User: A glutamate sits on a loop between two strands at this site on a RecJ OB domain-containing protein from unclassified Candidatus Omnitrophota. How does this nanobody meet it?

Target: MEITDFLLSDYASVDNNGKFTLVGAGFTEIAAKQLPFVHPIMYIFIRLGVTQQDIGQNRLEFLIIGEKGQIFRAEMNVTVKGHSQRLKYIPITSQILNLKFNYPGEYDIELRINGKIHKCQTLSIKQILNKKT

Starting nanobody: QVQLVESGGGLVQAGGSLRLSCAASGYTSGIGRTGWFRQAPGKEREGVAAMIHRTGGTLYADSVKGRFTISRDKGKNTVYLQMDSLKPEDTATYYCAALVRIEGGNKEIHWGQGTQVTVSS

The predicted pose of the binder on its target:
Amino acid sequence: MEITDFLLSDYASVDNNGKFTLVGAGFTEIAAKQLPFVHPIMYIFIRLGVTQQDIGQNRLEFLIIGEKGQIFRAEMNVTVKGHSQRLKYIPITSQILNLKFNYPGEYDIELRINGKIHKCQTLSIKQILNKKT
Amino acid sequence: QVQLVESGGGLVQAGGSLRLSCAASGYTSGIGRTGWFRQAPGKEREGVAAMIHRTGGTLYADSVKGRFTISRDKGKNTVYLQMDSLKPEDTATYYCAALVRIEGGNKEIHWGQGTQVTVSS
Repeated sequence: MEITDFLLSDYASVDNNGKFTLVGAGFTEIAAKQLPFVHPIMYIFIRLGVTQQDIGQNRLEFLIIGEKGQIFRAEMNVTVKGHSQRLKYIPITSQILNLKFNYPGEYDIELRINGKIHKCQTLSIKQILNKKT
Repeated sequence: QVQLVESGGGLVQAGGSLRLSCAASGYTSGIGRTGWFRQAPGKEREGVAAMIHRTGGTLYADSVKGRFTISRDKGKNTVYLQMDSLKPEDTATYYCAALVRIEGGNKEIHWGQGTQVTVSS
């Protein structure tokens, strides 16, 4: 199983035909004036490349692991169907609501498939410091 | 790039101890997190413990808290898993994994070959 896309976005959707829409995608940093802060909404978007070897249920986990611990976990099952030997692409999105960041620093956005880490991207949370003028 | 070599596995009686080592070589300065995973036959791979290198922070699965301790030797680029009070349920292949920083905010996953731990009753 191959991961061909792994992005954060302000919005993501997948329609009934498998077409996806991403808005504000590809950010790797959030600036905050003060900590803690709550980020109201963001999306994890992935695209899985699958073959007949992946047929069946696959358990996906999305984790966000900061330097002081895990702050988010979501799980879903993806059933790969069909008999094609061709590589197929399955777009998947996970909505994240009201994520609280207690500390600035690096946060790993991690995809596990059947327990194994397949992809990891870093999200940097930076505090904007007021400077005296 | 990064290479990981596990060692220290073996056969041990229940209640015994083992110490696993994960030696890293290559571009080790880019390693942000090193973790131990295990997989028993017919089961999914599961996270056991992790070391966050920037802070020295540690994470443990609930099933091993109080029995396993992750530690490191920065000078040797080596991460250790001390496994005490071993149970037959701890029998698995243990894998080291390193998350290595690459361009664009992505991290690349590097796996070791694994080391077998067998706990007999």

Reply: With sequential numbering along each chain, that is target Glu67, which the nanobody's CDR2 loop touches. CDR3 runs beside the target strand carrying Cys120 and Thr122. All structures and binding effects here come from computation, not experiment.

User: Binder Arg101 forms a salt bridge with target Glu106, and Gly105 makes a backbone hydrogen bond with target Thr122. What about p.Arg101Phe with p.Gly105Arg in CDR3?

Reply: This mutant is predicted to be very harmful, with no reliable pose. Phenylalanine cannot form the salt bridge, and arginine may crowd the strand, but neither effect is isolated.

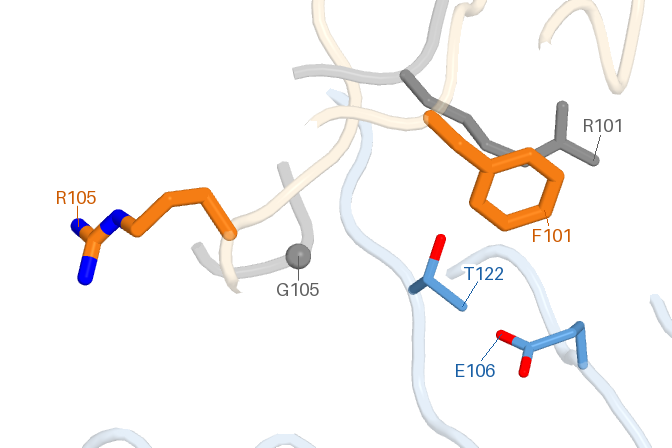
p.Arg101Phe and p.Gly105Arg by target Glu106 and Thr122, with old side chains gray, new ones orange and target residues blue. In every panel, a dashed line is a polar contact in that particular model; the text follows the consensus of the predictions, so the two can differ.

User: In CDR2, Ile52 rests against target Glu67, while Leu59 grazes target Ile65 and Gly69. How do p.Ile52Tyr and p.Leu59Val fare?

Reply: They are predicted to be very harmful, and the binding position becomes uncertain. Tyrosine may fit poorly against the loop. The starting sequence remains the working design.

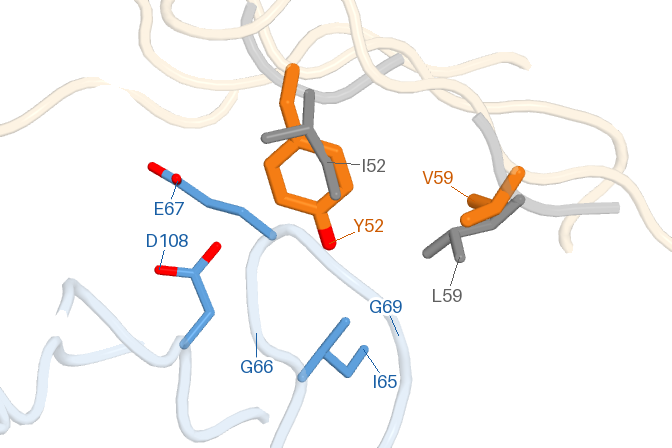
p.Ile52Tyr and p.Leu59Val near target Ile65, Glu67 and Gly69.

User: CDR2's Arg54 packs and pairs its charge with target Glu67. Suppose p.Arg54Thr joins p.Leu59Arg?

Reply: The prediction is strongly harmful, without a dependable complex. Threonine is short and neutral, so losing the salt bridge is a plausible cause.

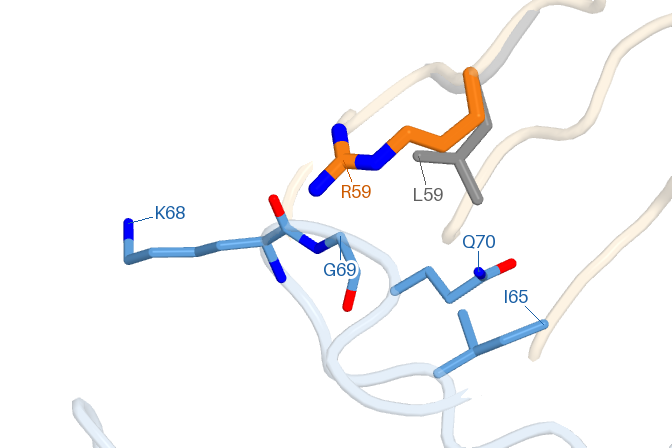
p.Leu59Arg laid onto the earlier pose, near target Ile65 and Gly69.

User: CDR1's Gly32 has no consistent target contact. What if p.Gly32Thr accompanies p.Arg101Ser, at the partner of target Glu106?

Reply: The pair is predicted to be helpful and enters the working design. Neither new residue touches the target steadily. Binder Ile109 gains packing against target Lys119, while binder Lys107 also loses its bridge to Glu106. These contacts do not readily explain the gain, but the Arg101 bridge appears dispensable here.

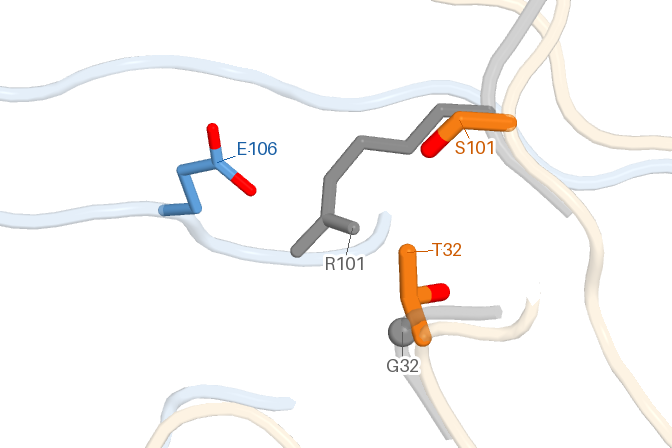
p.Gly32Thr and p.Arg101Ser, with target Glu106.

User: Binder Asn106 brushes target Cys120 and Gln121. How about p.Asn106Leu with p.Ile52His, beside target Glu67?

Reply: Together they are predicted to be very harmful, leaving no credible pose. Both mutants that put a ring at position 52 fare badly, which hints that isoleucine's shape matters.

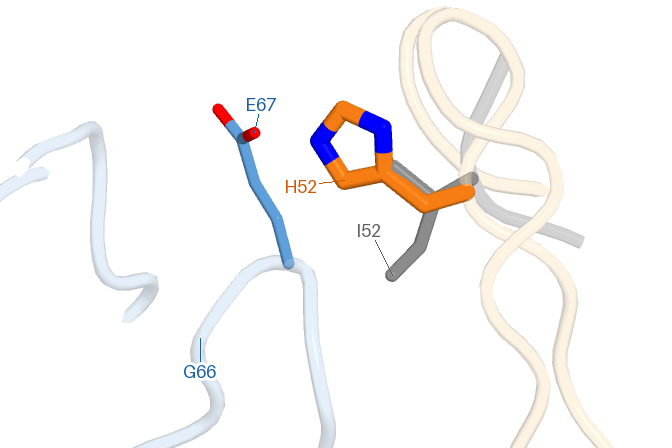
p.Ile52His beside target Gly66 and Glu67.

User: Binder Thr55 leans on target Glu67. Lys107 packs against target Asp108 and Cys120, with a salt bridge to the former and a backbone hydrogen bond to the latter. What do p.Thr55Lys and p.Lys107Asp do?

Reply: They are predicted to be severely harmful, and no trustworthy arrangement emerges. Aspartate would face Asp108 with a like charge, probably turning attraction into repulsion.

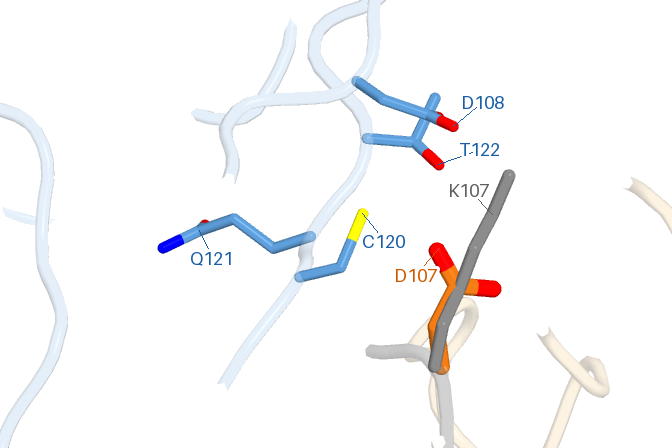
p.Lys107Asp laid onto the earlier pose, by target Asp108 and Cys120.

User: CDR3's Leu99 lies against target Cys120. What about p.Leu99Lys with p.Gly105Leu, opposite target Thr122?

Reply: This mutant is also predicted to be very harmful, with its placement unresolved. Lysine may bring an unwelcome charge to a nonpolar contact, although Leu105 could contribute.

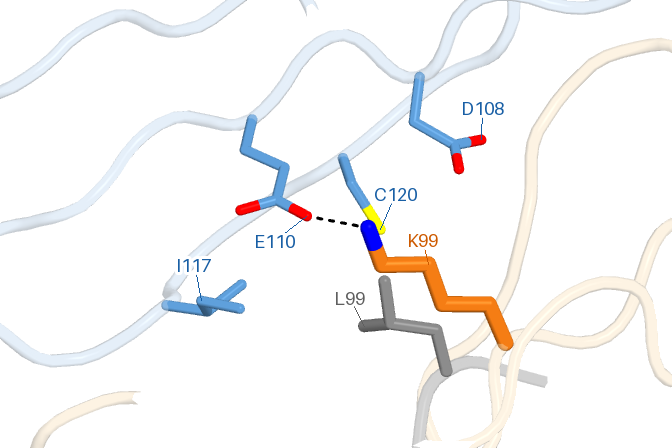
p.Leu99Lys near target Ile117 and Cys120.

User: And p.Arg54Lys with p.Gly105Asn, at the salt bridge to target Glu67 and the backbone bond to target Thr122?

Reply: These replacements are predicted to be helpful, and the working design adopts both. Lys54 keeps the bridge and packs against Glu67, while binder Thr55 gains a hydrogen bond to that residue's backbone. Asn105 retains the backbone pairing, adds hydrogen bonds to target Gln121 and the Thr122 backbone, and touches target Thr28. Its small amide plausibly suits the polar strand edge, though the credit is shared.

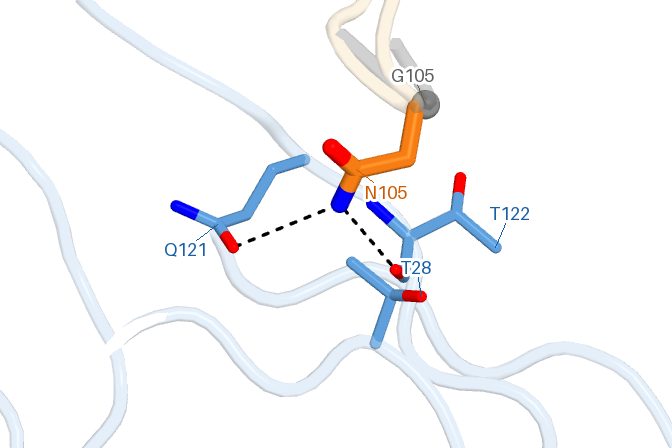
p.Gly105Asn among target Thr28, Gln121 and Thr122.

User: Binder Leu99 and Lys107 both touch target Cys120. What happens with p.Leu99Phe and p.Lys107Asn?

Reply: The predicted effect is very harmful, with no convincing pose. Asparagine gives up the charge facing target Asp108, and phenylalanine may be too bulky.

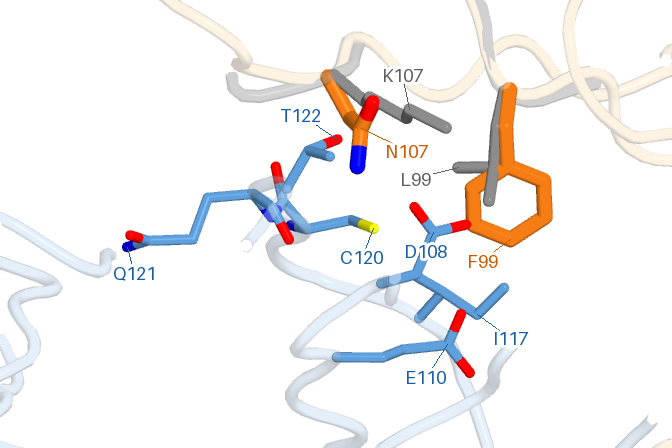
p.Leu99Phe and p.Lys107Asn laid onto the earlier pose, near target Asp108 and Cys120.

User: CDR2's Gly57 just reaches target Glu67. How does p.Gly57Asp do with p.Leu99Ile, at the contact with target Cys120?

Reply: The combination is predicted to be very harmful. The nanobody shifts, Asp57 only skims target Glu67 and Lys68, and Ile99 only skims Cys120 and its neighbors. Binder Leu59 loses packing on target Gly69. Repulsion between Asp57 and Glu67 may be responsible.

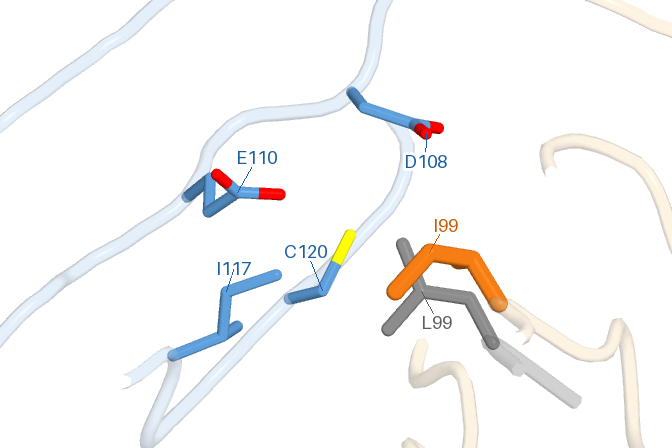
p.Leu99Ile near target Asp108, Glu110, Ile117 and Cys120.

User: Binder Thr55 packs against target Glu67 and hydrogen-bonds to its backbone. What about p.Thr55Arg with p.Gly57Trp?

Reply: They are predicted to be strongly harmful. Arg55 forms a salt bridge with Glu67 and Trp57 covers target Glu67 and Lys68, but the backbone bond disappears, as does binder Leu59's packing on target Gly69. Threonine's close fit may be worth more than another charge.

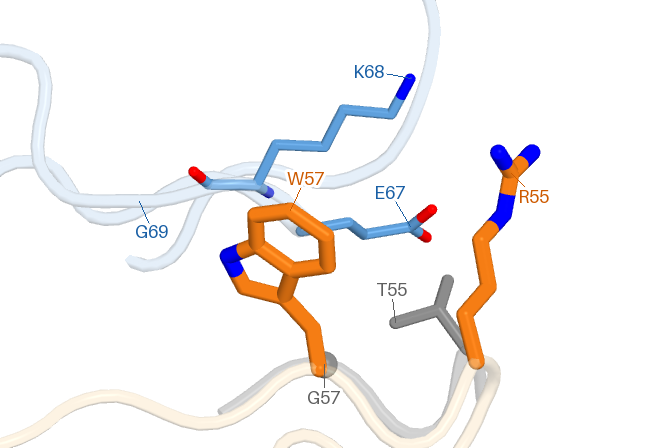
p.Thr55Arg and p.Gly57Trp by target Glu67, Lys68 and Gly69.

User: Binder Gly57 hardly meets target Glu67, and Ser101 has no steady partner. What of p.Gly57Tyr with p.Ser101Arg?

Reply: This mutant is predicted to be helpful and becomes the working design. Tyr57 lies against target Lys68 and Gly69, Arg101 restores the bridge to target Glu106, and binder Arg45 gains packing on target Lys116. Binder Leu59 again loses its Gly69 packing, so that loss alone seems tolerable. The ring probably covers the loop well, but either replacement could drive the gain.

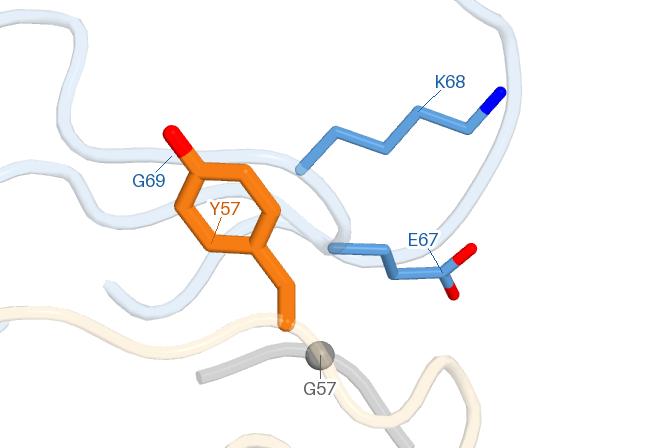
p.Gly57Tyr by target Glu67, Lys68 and Gly69.

User: Binder Lys54 bridges to target Glu67, and Leu59 lightly touches target Ile65, Gly69 and Gln70. How about p.Lys54Tyr with p.Leu59Met?

Reply: That is predicted to be harmful, though less drastically than the earlier losses. Met59 packs against Ile65, but Tyr54 scarcely reaches Glu67. The new packing apparently cannot repay the lost salt bridge.

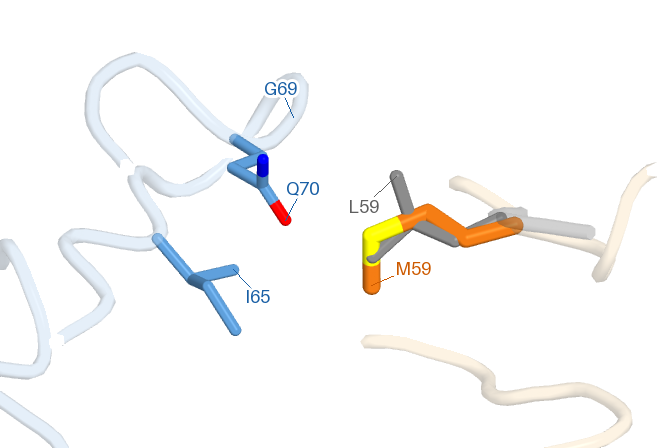
p.Leu59Met near target Ile65, Gly69 and Gln70.

User: Binder Thr55 bonds to target Glu67's backbone, and Arg101 pairs with target Glu106. What if they become p.Thr55Lys and p.Arg101His?

Reply: The result is predicted to be very harmful, with no reliable pose. Every mutant with a long, positive residue at 55 does badly, so I suspect the lysine, though the mostly neutral histidine may also cost something.

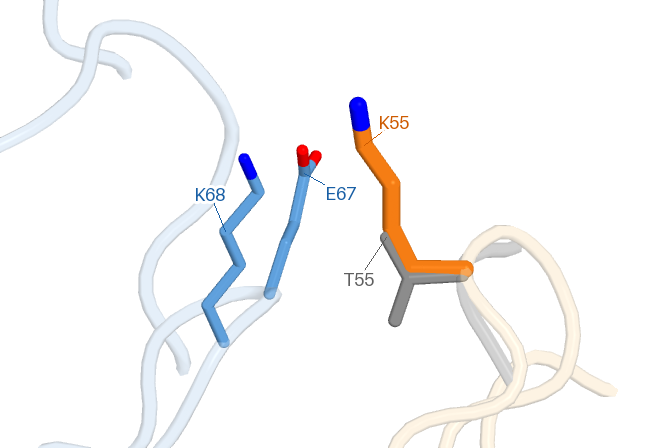
p.Thr55Lys laid onto the earlier pose, beside target Glu67 and Lys68.

User: CDR1's Ser29 has no lasting target contact, while Leu99 touches target Cys120. What about p.Ser29Asp with p.Leu99Ile?

Reply: The pair is predicted to be harmless, with essentially no change, and is not carried forward. Asp29 finds no steady partner, and Ile99 keeps the Cys120 packing. This points toward Asp57 as the problem in the earlier Ile99 mutant, although the backgrounds differ.

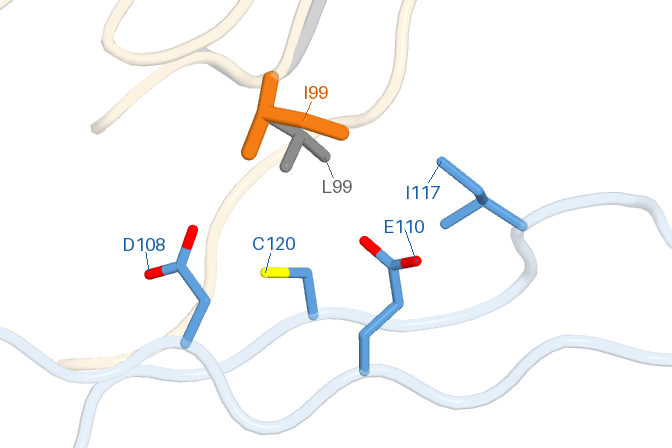
p.Leu99Ile near target Ile117 and Cys120.

User: Binder Tyr57 rests on target Lys68 and Gly69, and Arg101 bridges to target Glu106. How do p.Tyr57Asn and p.Arg101Tyr fare?

Reply: They are predicted to be very harmful, leaving the pose undetermined. Removing both the ring's packing and the charge pair may be too much.

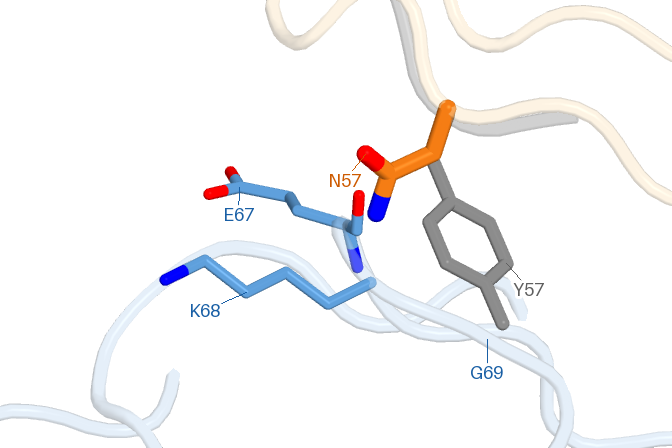
p.Tyr57Asn laid onto the earlier pose, by target Glu67, Lys68 and Gly69.

User: Which design comes out best, and what does this target want?

Reply: The best carries p.Gly32Thr, p.Arg54Lys, p.Gly57Tyr and p.Gly105Asn. It is predicted to be far better than the start, with a confidently modelled interface.

Final nanobody: QVQLVESGGGLVQAGGSLRLSCAASGYTSGITRTGWFRQAPGKEREGVAAMIHKTGYTLYADSVKGRFTISRDKGKNTVYLQMDSLKPEDTATYYCAALVRIEGNNKEIHWGQGTQVTVSS

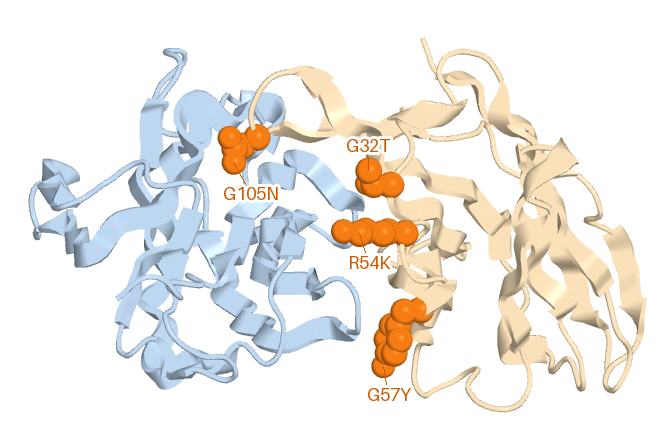
The final complex, with the target pale blue, the binder pale orange and side chains that differ from the start as orange spheres.

At the target's Glu67 loop, the predictions favor a binder with isoleucine at 52, a positive residue at 54, threonine at 55 and tyrosine at 57. Along the Cys120 strand, they favor leucine or isoleucine at 99 and asparagine at 105. Binder Arg33 and Lys107 complement the acidic patch of target Glu106, Asp108 and Glu110, as does Arg101, though serine there is tolerated alongside Thr32. Binder Phe37, Glu44, Arg45, Ile109 and Trp111 add contacts but are never varied.

Because the replacements come in pairs, the cautions are inferences. In the binder, the predictions argue against rings at 52 or 101, losing the positive charge at 54 or 107, long positive residues at 55, aspartate at 57, lysine or phenylalanine at 99, and arginine or leucine at 105.